Researcher: How does a binder grip a site that mixes greasy side chains with exposed backbone, whose polar groups need new partners once water is displaced? The target is a TlpA family protein disulfide reductase from Streptomyces, and the binder is an 88-residue minibinder.

Target: MKEGERPPAPDFSGTTLEGRTVHLSDYRGEVVVVNAWASWCGPCRIEAPELKKIQQRWKSRGLQVLGIDHDNNRADALAFQHDHHLGYPSLHDPSGRQALKLPHGLVNPQSLPFTIVVDEDGRIAAAQMGAVTATALRKAVTPLLRAAGKTPAAS

Starting binder: GEDENEFVIIDEEVDSFEIFLRIYKQNKRNYEMYLNERRSLNKGGLTPRQEEYYKAMEEYFREFERRYHRVVRRYRRRRRRRRRRRRR

The two are predicted to dock like this:
């Protein structure tokens, strides 16, 4: 049936800022928060601590944050990642090709930031354009973590 | 309060037209935020990269708004046709 069925997420794939190969499909069984950002993006700077809070709180409880970096210059992206203590991997995507794979109209793929939440089966369960807060992220991921048999947000 | 800066949830129990309306509202709010951001930065002039970025935002939102109006018109026509079929 088609009543709000979650579309499959693209298998975002490529090289992280550190040079490691990653595929979104490597995280099946986890809830994945995919966040598009760039070092020159003001609202991305504002939301970075909020994403860090979610990663730190849920790291061992079935949640993974995966960044998609839109910087042309890898060094600028690495500096941002270091300066803001991002504790999660980011794909380097200067071409913007990863975001173009998203279902049409879900988010503006050229906008920054945007965040999608991918459920344990690799389907898109939520989307937000603009800076996120830890509160909004928690609301979006908690039902998915419960459905996946993970620890509820008791703490 | 209104939930103006929250995720659009893709839920099997929510009508697809309602999800579409929530996505539109998010896109419109996001565009308004970018207009404010652009205005704030304009005192020193925008870099070429910033100019490209904001031009892309404007082009995307204008196309999305045209699509929104088409979808809403189709939805309203379908509702009118169904109401007429039910009358005696």
């Amino acid at each position: 049936m088609k009543e709000g069925e979650r579309p499959p997420a693209p298998d975002f794939s490529g090289t992280t800022l550190e040079g490691r190969t990653v595929h979104l499909s490597d995280y099946r069984g986890e809830v994945v928060v995919v966040n598009a950002w760039a070092s020159w993006c003001g609202p991305c700077r504002i939301e970075a601590p909020e994403l860090k809070k979610i990663q730190q709180r849920w790291k061992s409880r079935g949640l993974q944050v995966l960044g998609i970096d839109h910087d042309n210059n890898r060094a600028d992206a690495l500096a941002f990642q270091h300066d803001h203590h991002l504790g999660y991997p980011s794909l380097h995507d200067p071409s913007g090709r990863q975001a173009l794979k998203l279902p049409h109209g879900l988010v503006n793929p050229q906008s920054l930031p945007f965040t999608i939440v991918v459920d344990e089966d690799g389907r898109i369960a939520a989307a937000q354009m603009g800076a996120v807060t830890a509160t909004a992220l928690r609301k979006a991921v908690t039902p998915l973590l419960r459905a996946a048999g993970k620890t509820p947000a008791a703490s | 309060g209104e939930d103006e800066n929250e995720f659009v949830i893709i839920d099997e129990e929510v009508d697809s037209f309602e999800i579409f309306l929530r996505i539109y509202k998010q896109n419109k709010r996001n565009y308004e935020m970018y207009l404010n951001e652009r205005r704030s930065l304009n005192k020193g002039g925008l870099t070429p990269r910033q100019e490209e970025y904001y031009k892309a935002m404007e082009e995307y939102f204008r196309e999305f708004e045209r699509r929104y109006h088409r979808v809403v018109r189709r939805y309203r026509r379908r509702r009118r046709r169904r109401r007429r079929r039910r009358r005696r």

Modeller: The structures and outcomes here are all computed, not measured. At the start, a binder loop carrying F7 and I10 lies along the target's strand at A125 to Q128. Two binder helices meet target M129 and the loop around P109.

Researcher: The first step makes two swaps in helix 1, I to L at position 23 and N to H at position 30. I23 grazes target G105 and L106, and N30 rests on target M129. Which way does predicted binding move?

Modeller: Upward, so this becomes the incumbent. L23 settles against target L106, while H30 keeps M129 and hydrogen bonds to target S111. Binder N27 also gains contact with target V107 and bonds to the backbone of L106 and N108. Leucine's shape and histidine's reach may both help, but neither swap is tested alone.

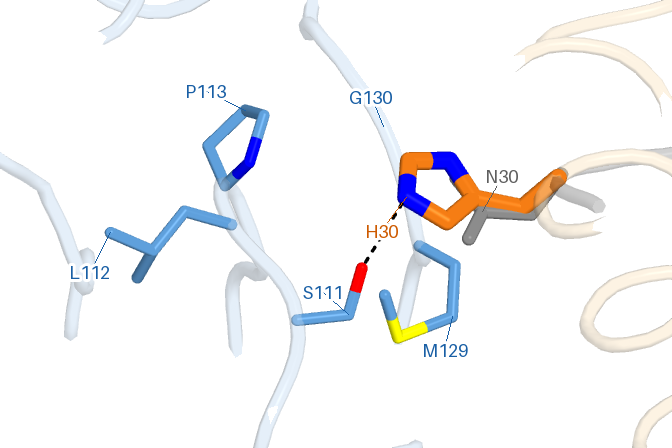
N to H at position 30 near target S111 and M129, with the old side chain gray, the new one orange and target residues blue. Each close-up shows one of several predicted models, with close polar atoms joined by dashes; some don't hold up in repeat predictions, and the text doesn't count them.

Researcher: Next is S to M at position 16, in helix 1, where serine touches target E3. What is the predicted outcome?

Modeller: A reduction, so the incumbent stays. M16 touches target E3 and G4, and binder R49 and Y60 add contacts, but N27 loses its bond to target L106 and Y53 leaves target L112. The longer side chain may shift how the helices sit.

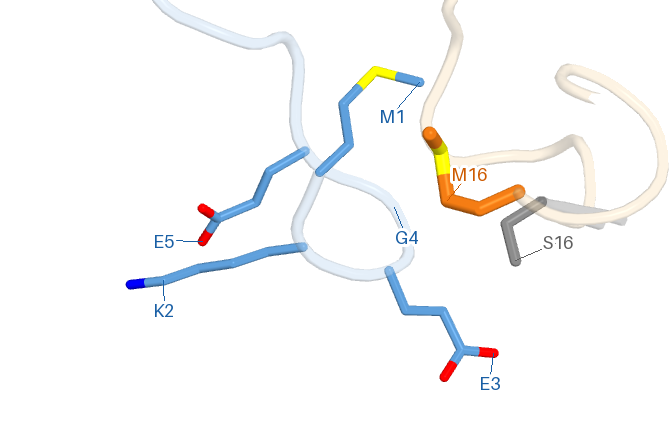
S to M at position 16, beside target M1 through E5.

Researcher: Take I to V at position 19, also in helix 1. I19 only brushes target G4. Is modelled binding diminished?

Modeller: Yes, and the swap is dropped. V19 has no lasting target contact. Binder R67 gains a bond to the backbone of target H104, but N27 loses its hold on target L106, V107 and N108. Isoleucine's extra carbon may help position the helix.

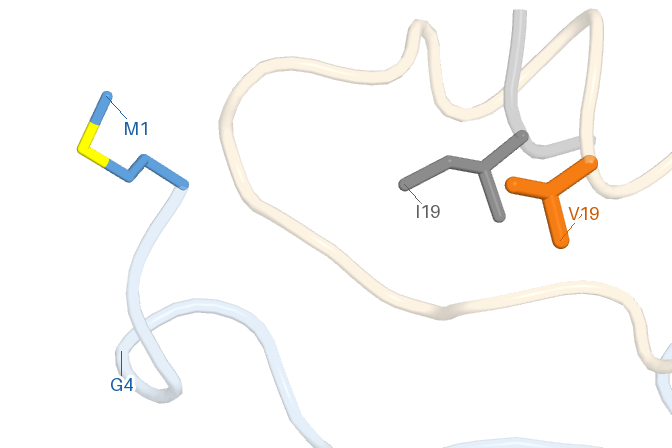
I to V at position 19, with target M1 and G4.

Researcher: Now N to Q at position 27, in helix 1. N27 bonds to the backbone of target L106 and N108 and lies against V107 and M129. Is the prediction a gain, a loss or neutral?

Modeller: A gain, and the new incumbent. Q27 bonds to the backbone of target G105 instead and rests against V107, N108 and M129. Binder Y60 also bonds to G105, though Y53 loses target L112. The same amide on a longer arm probably suits this loop better.

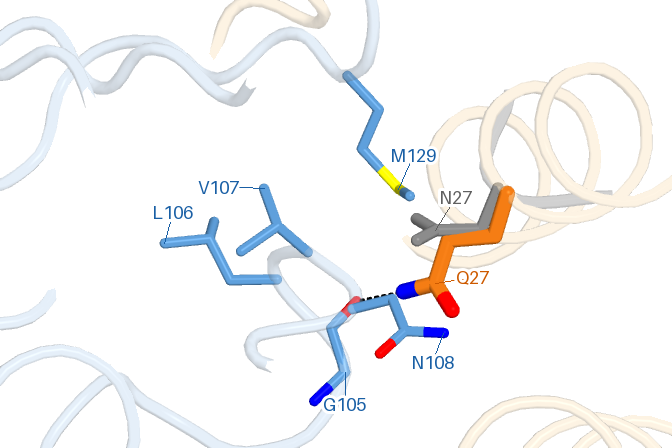
N to Q at position 27, among target G105 to N108 and M129.

Researcher: In helix 2, R67 leans on target H104 and hydrogen bonds to it. After R to E at position 67, is binding expected to be more or less avid?

Modeller: Apparently neither, so arginine stays. E67 also bonds to H104. Histidine can donate or accept a hydrogen bond, which may explain why either charge is tolerated.

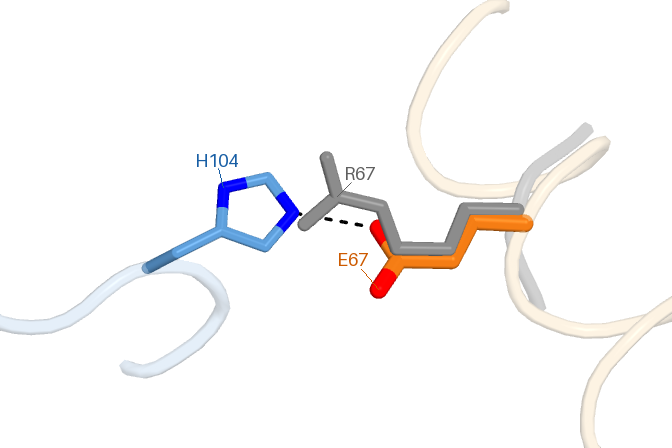
R to E at position 67, next to target H104.

Researcher: The next step is L to Y at position 23, where leucine sits against target L106. In which direction does computed binding go?

Modeller: Sharply downward, and leucine stays. Y23 touches target L106 and A127, but binder Q27 and M57 lose contact with target N108. The ring is probably too bulky for a space that accommodates leucine or isoleucine.

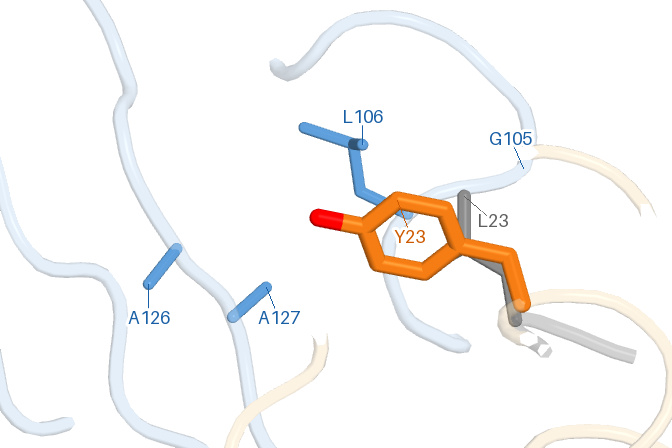
L to Y at position 23, with target G105, L106, A126 and A127.

Researcher: Y60, in helix 2, covers target H104, N108 and P109 and bonds to the backbone of G105 and V107. What is predicted for Y to D at position 60?

Modeller: A large reduction, so the incumbent holds. D60 touches only target N108 and Q110, without those bonds, and binder Q27 and M57 lose their N108 contacts. A short, charged side chain likely cannot replace a broad ring tipped with a hydroxyl.

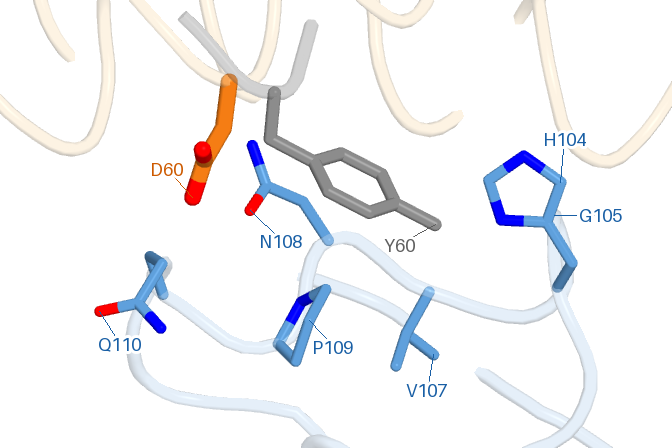
Y to D at position 60, against target H104, G105 and V107 to Q110.

Researcher: In the binder's loop, N5 now only skims target Q128, A131 and A136. Does N to H at position 5 diminish predicted binding?

Modeller: No, it is about the same, and asparagine stays. H5 skims the same residues, which suggests a peripheral position.

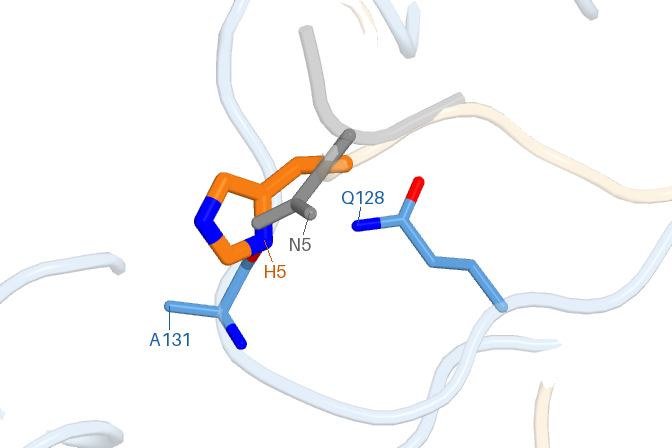
N to H at position 5, near target Q128 and A131.

Researcher: Its neighbour E6 forms a salt bridge with target K139. Is E to Y at position 6 a computed gain, a loss or neutral?

Modeller: Neutral, so it is not kept. The salt bridge goes, and Y6 bonds to target Q128 through its own backbone. Either that compensates, or the bridge adds little, as is common for charge pairs exposed to water.

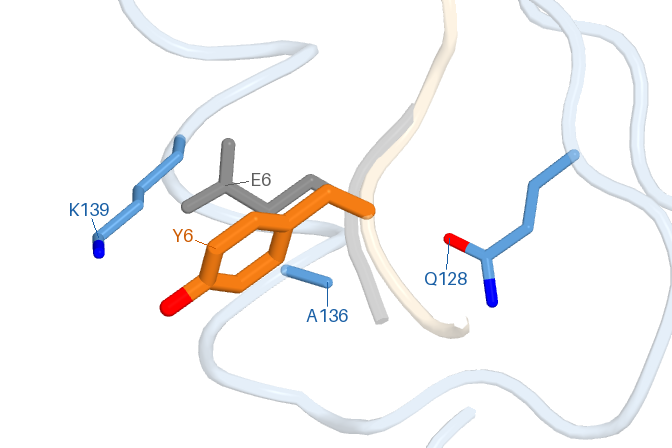
E to Y at position 6, with target Q128, A136 and K139.

Researcher: In the same loop, I9 lightly touches target A125, A126 and A140. With I to D at position 9, does the model bind more or less avidly?

Modeller: Far less avidly, it seems, and isoleucine stays. D9 still grazes A125 and A126 but not A140, too small a change to explain the drop. A charge beside these alanines may be costly, and aspartate is less suited to the extended backbone that pairs with a strand.

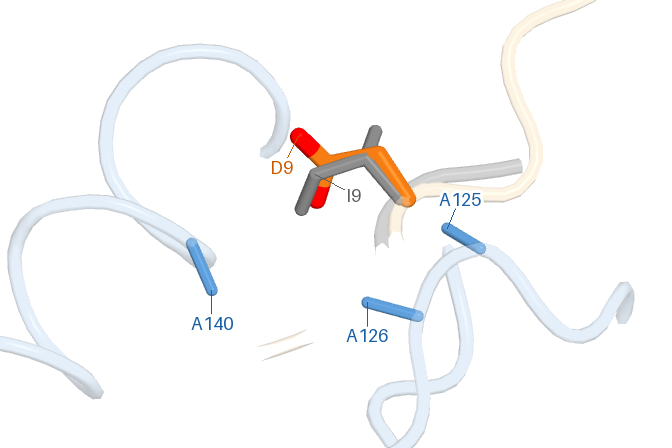
I to D at position 9, beside target A125, A126 and A140.

Researcher: Then comes E to A at position 4, a loop residue with no persistent target contact. Where does predicted binding move?

Modeller: Nowhere, and the incumbent stands. A4 makes no lasting contact either, so the charge appears dispensable.

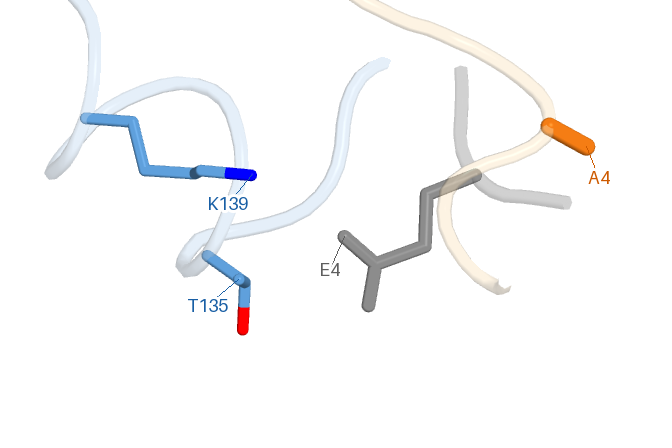
E to A at position 4, with target T135 and K139.

Researcher: What is the modelled outcome of N to K at position 5, where asparagine skims target Q128, A131 and A136?

Modeller: No meaningful shift, so it is set aside. K5 grazes Q128 and A136, and its positive charge seems to find no partner.

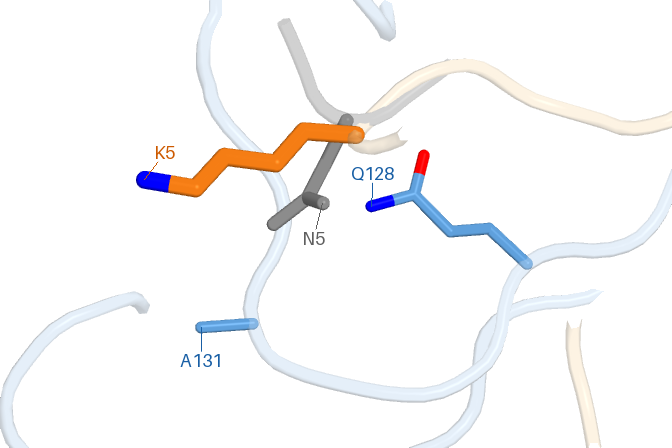
N to K at position 5, near target Q128 and A131.

Researcher: This step pairs N to Q at position 5 with D to N at position 11. N5 has those same light contacts, and D11, also in the loop, has no stable ones. Is expected binding diminished?

Modeller: No, it stays level, and neither swap is kept. Q5 skims what asparagine does, and N11 just reaches target G4 and R6. Such glancing contacts probably add little.

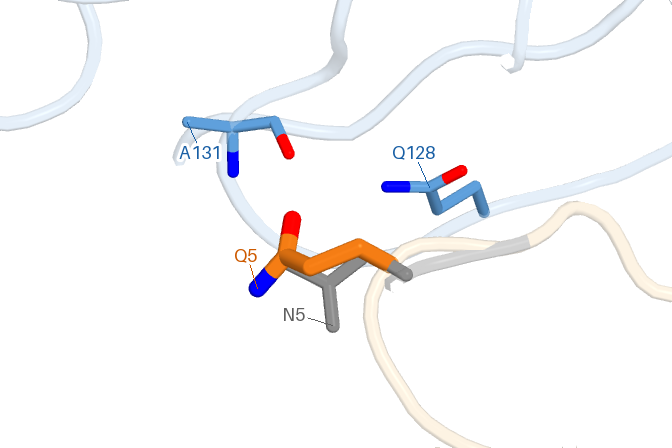
N to Q at position 5, near target Q128 and A131.

Researcher: Consider Y to Q at position 34, in helix 1. Y34 meets target S111 and L112 in the starting design but has no steady contact in the incumbent. Is the prediction a gain, a loss or neutral?

Modeller: A gain, making this the incumbent. Q34 only brushes target S111 and L112, but binder Y53 now bonds to S111 and rests on L112, and binder E37 reaches target P43. Q27 gives up target N108. Removing an idle ring may let its neighbours settle closer.

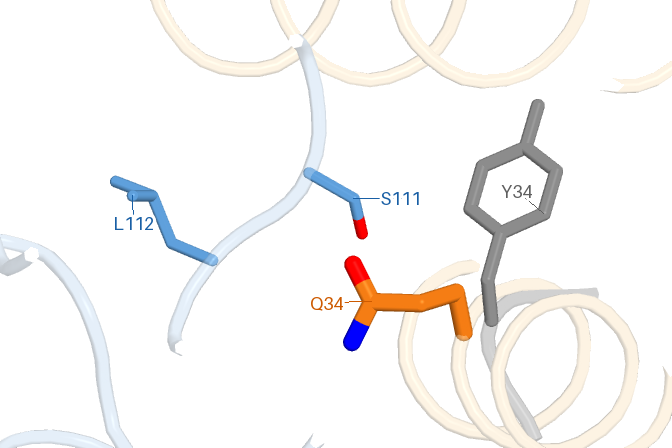
Y to Q at position 34, beside target S111 and L112.

Researcher: After E to I at position 4, where glutamate still has no lasting contact, is predicted binding more or less avid?

Modeller: It looks unchanged, so glutamate stays. I4 also stays clear of the target. Binder E37 loses target P43 and R67 loses target H104, suggesting those contacts are minor.

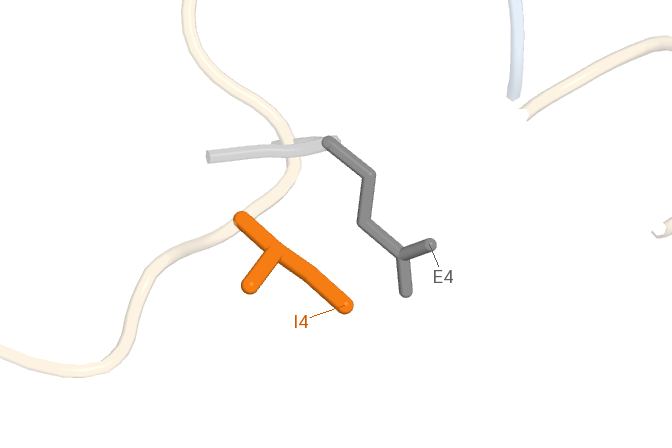
E to I at position 4, with no target residue close enough to draw.

Researcher: Which design is best overall?

Modeller: The one carrying L23, Q27, H30 and Q34. It is predicted to bind far better than the start, with a confidently modelled interface.

Final binder: GEDENEFVIIDEEVDSFEIFLRLYKQQKRHYEMQLNERRSLNKGGLTPRQEEYYKAMEEYFREFERRYHRVVRRYRRRRRRRRRRRRR

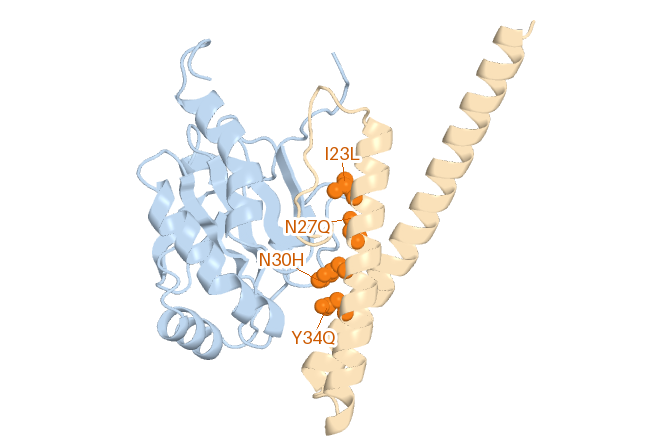
The whole final complex, with the target pale blue, the binder pale orange and side chains that differ from the start as orange spheres.

Researcher: What does this target want from a binder?

Modeller: The predictions favor an extended, nonpolar segment along the target's strand. Binder F7 fills a patch including target V117, V132 and L137, V8 and I10 pair with the backbone of target A127 and A125, and I9 meets target A140. Of these, only position 9 is varied.

In helix 1, they favor leucine at 23 against target L106, with polar side chains nearby: Q26 for the backbone of target M129, Q27 for that of G105, and H30 for S111. Glutamine is preferred to tyrosine at 34. In helix 2, aromatic residues cover the target's loops, with Y53 on W40, S111 and L112, and Y60 over H104 and P109.

They disfavor aspartate at 9 or 60 and tyrosine at 23 most strongly, followed by methionine at 16 and valine at 19. Positions 4, 5, 6, 11 and 67 tolerate the swaps tried, with no predicted benefit.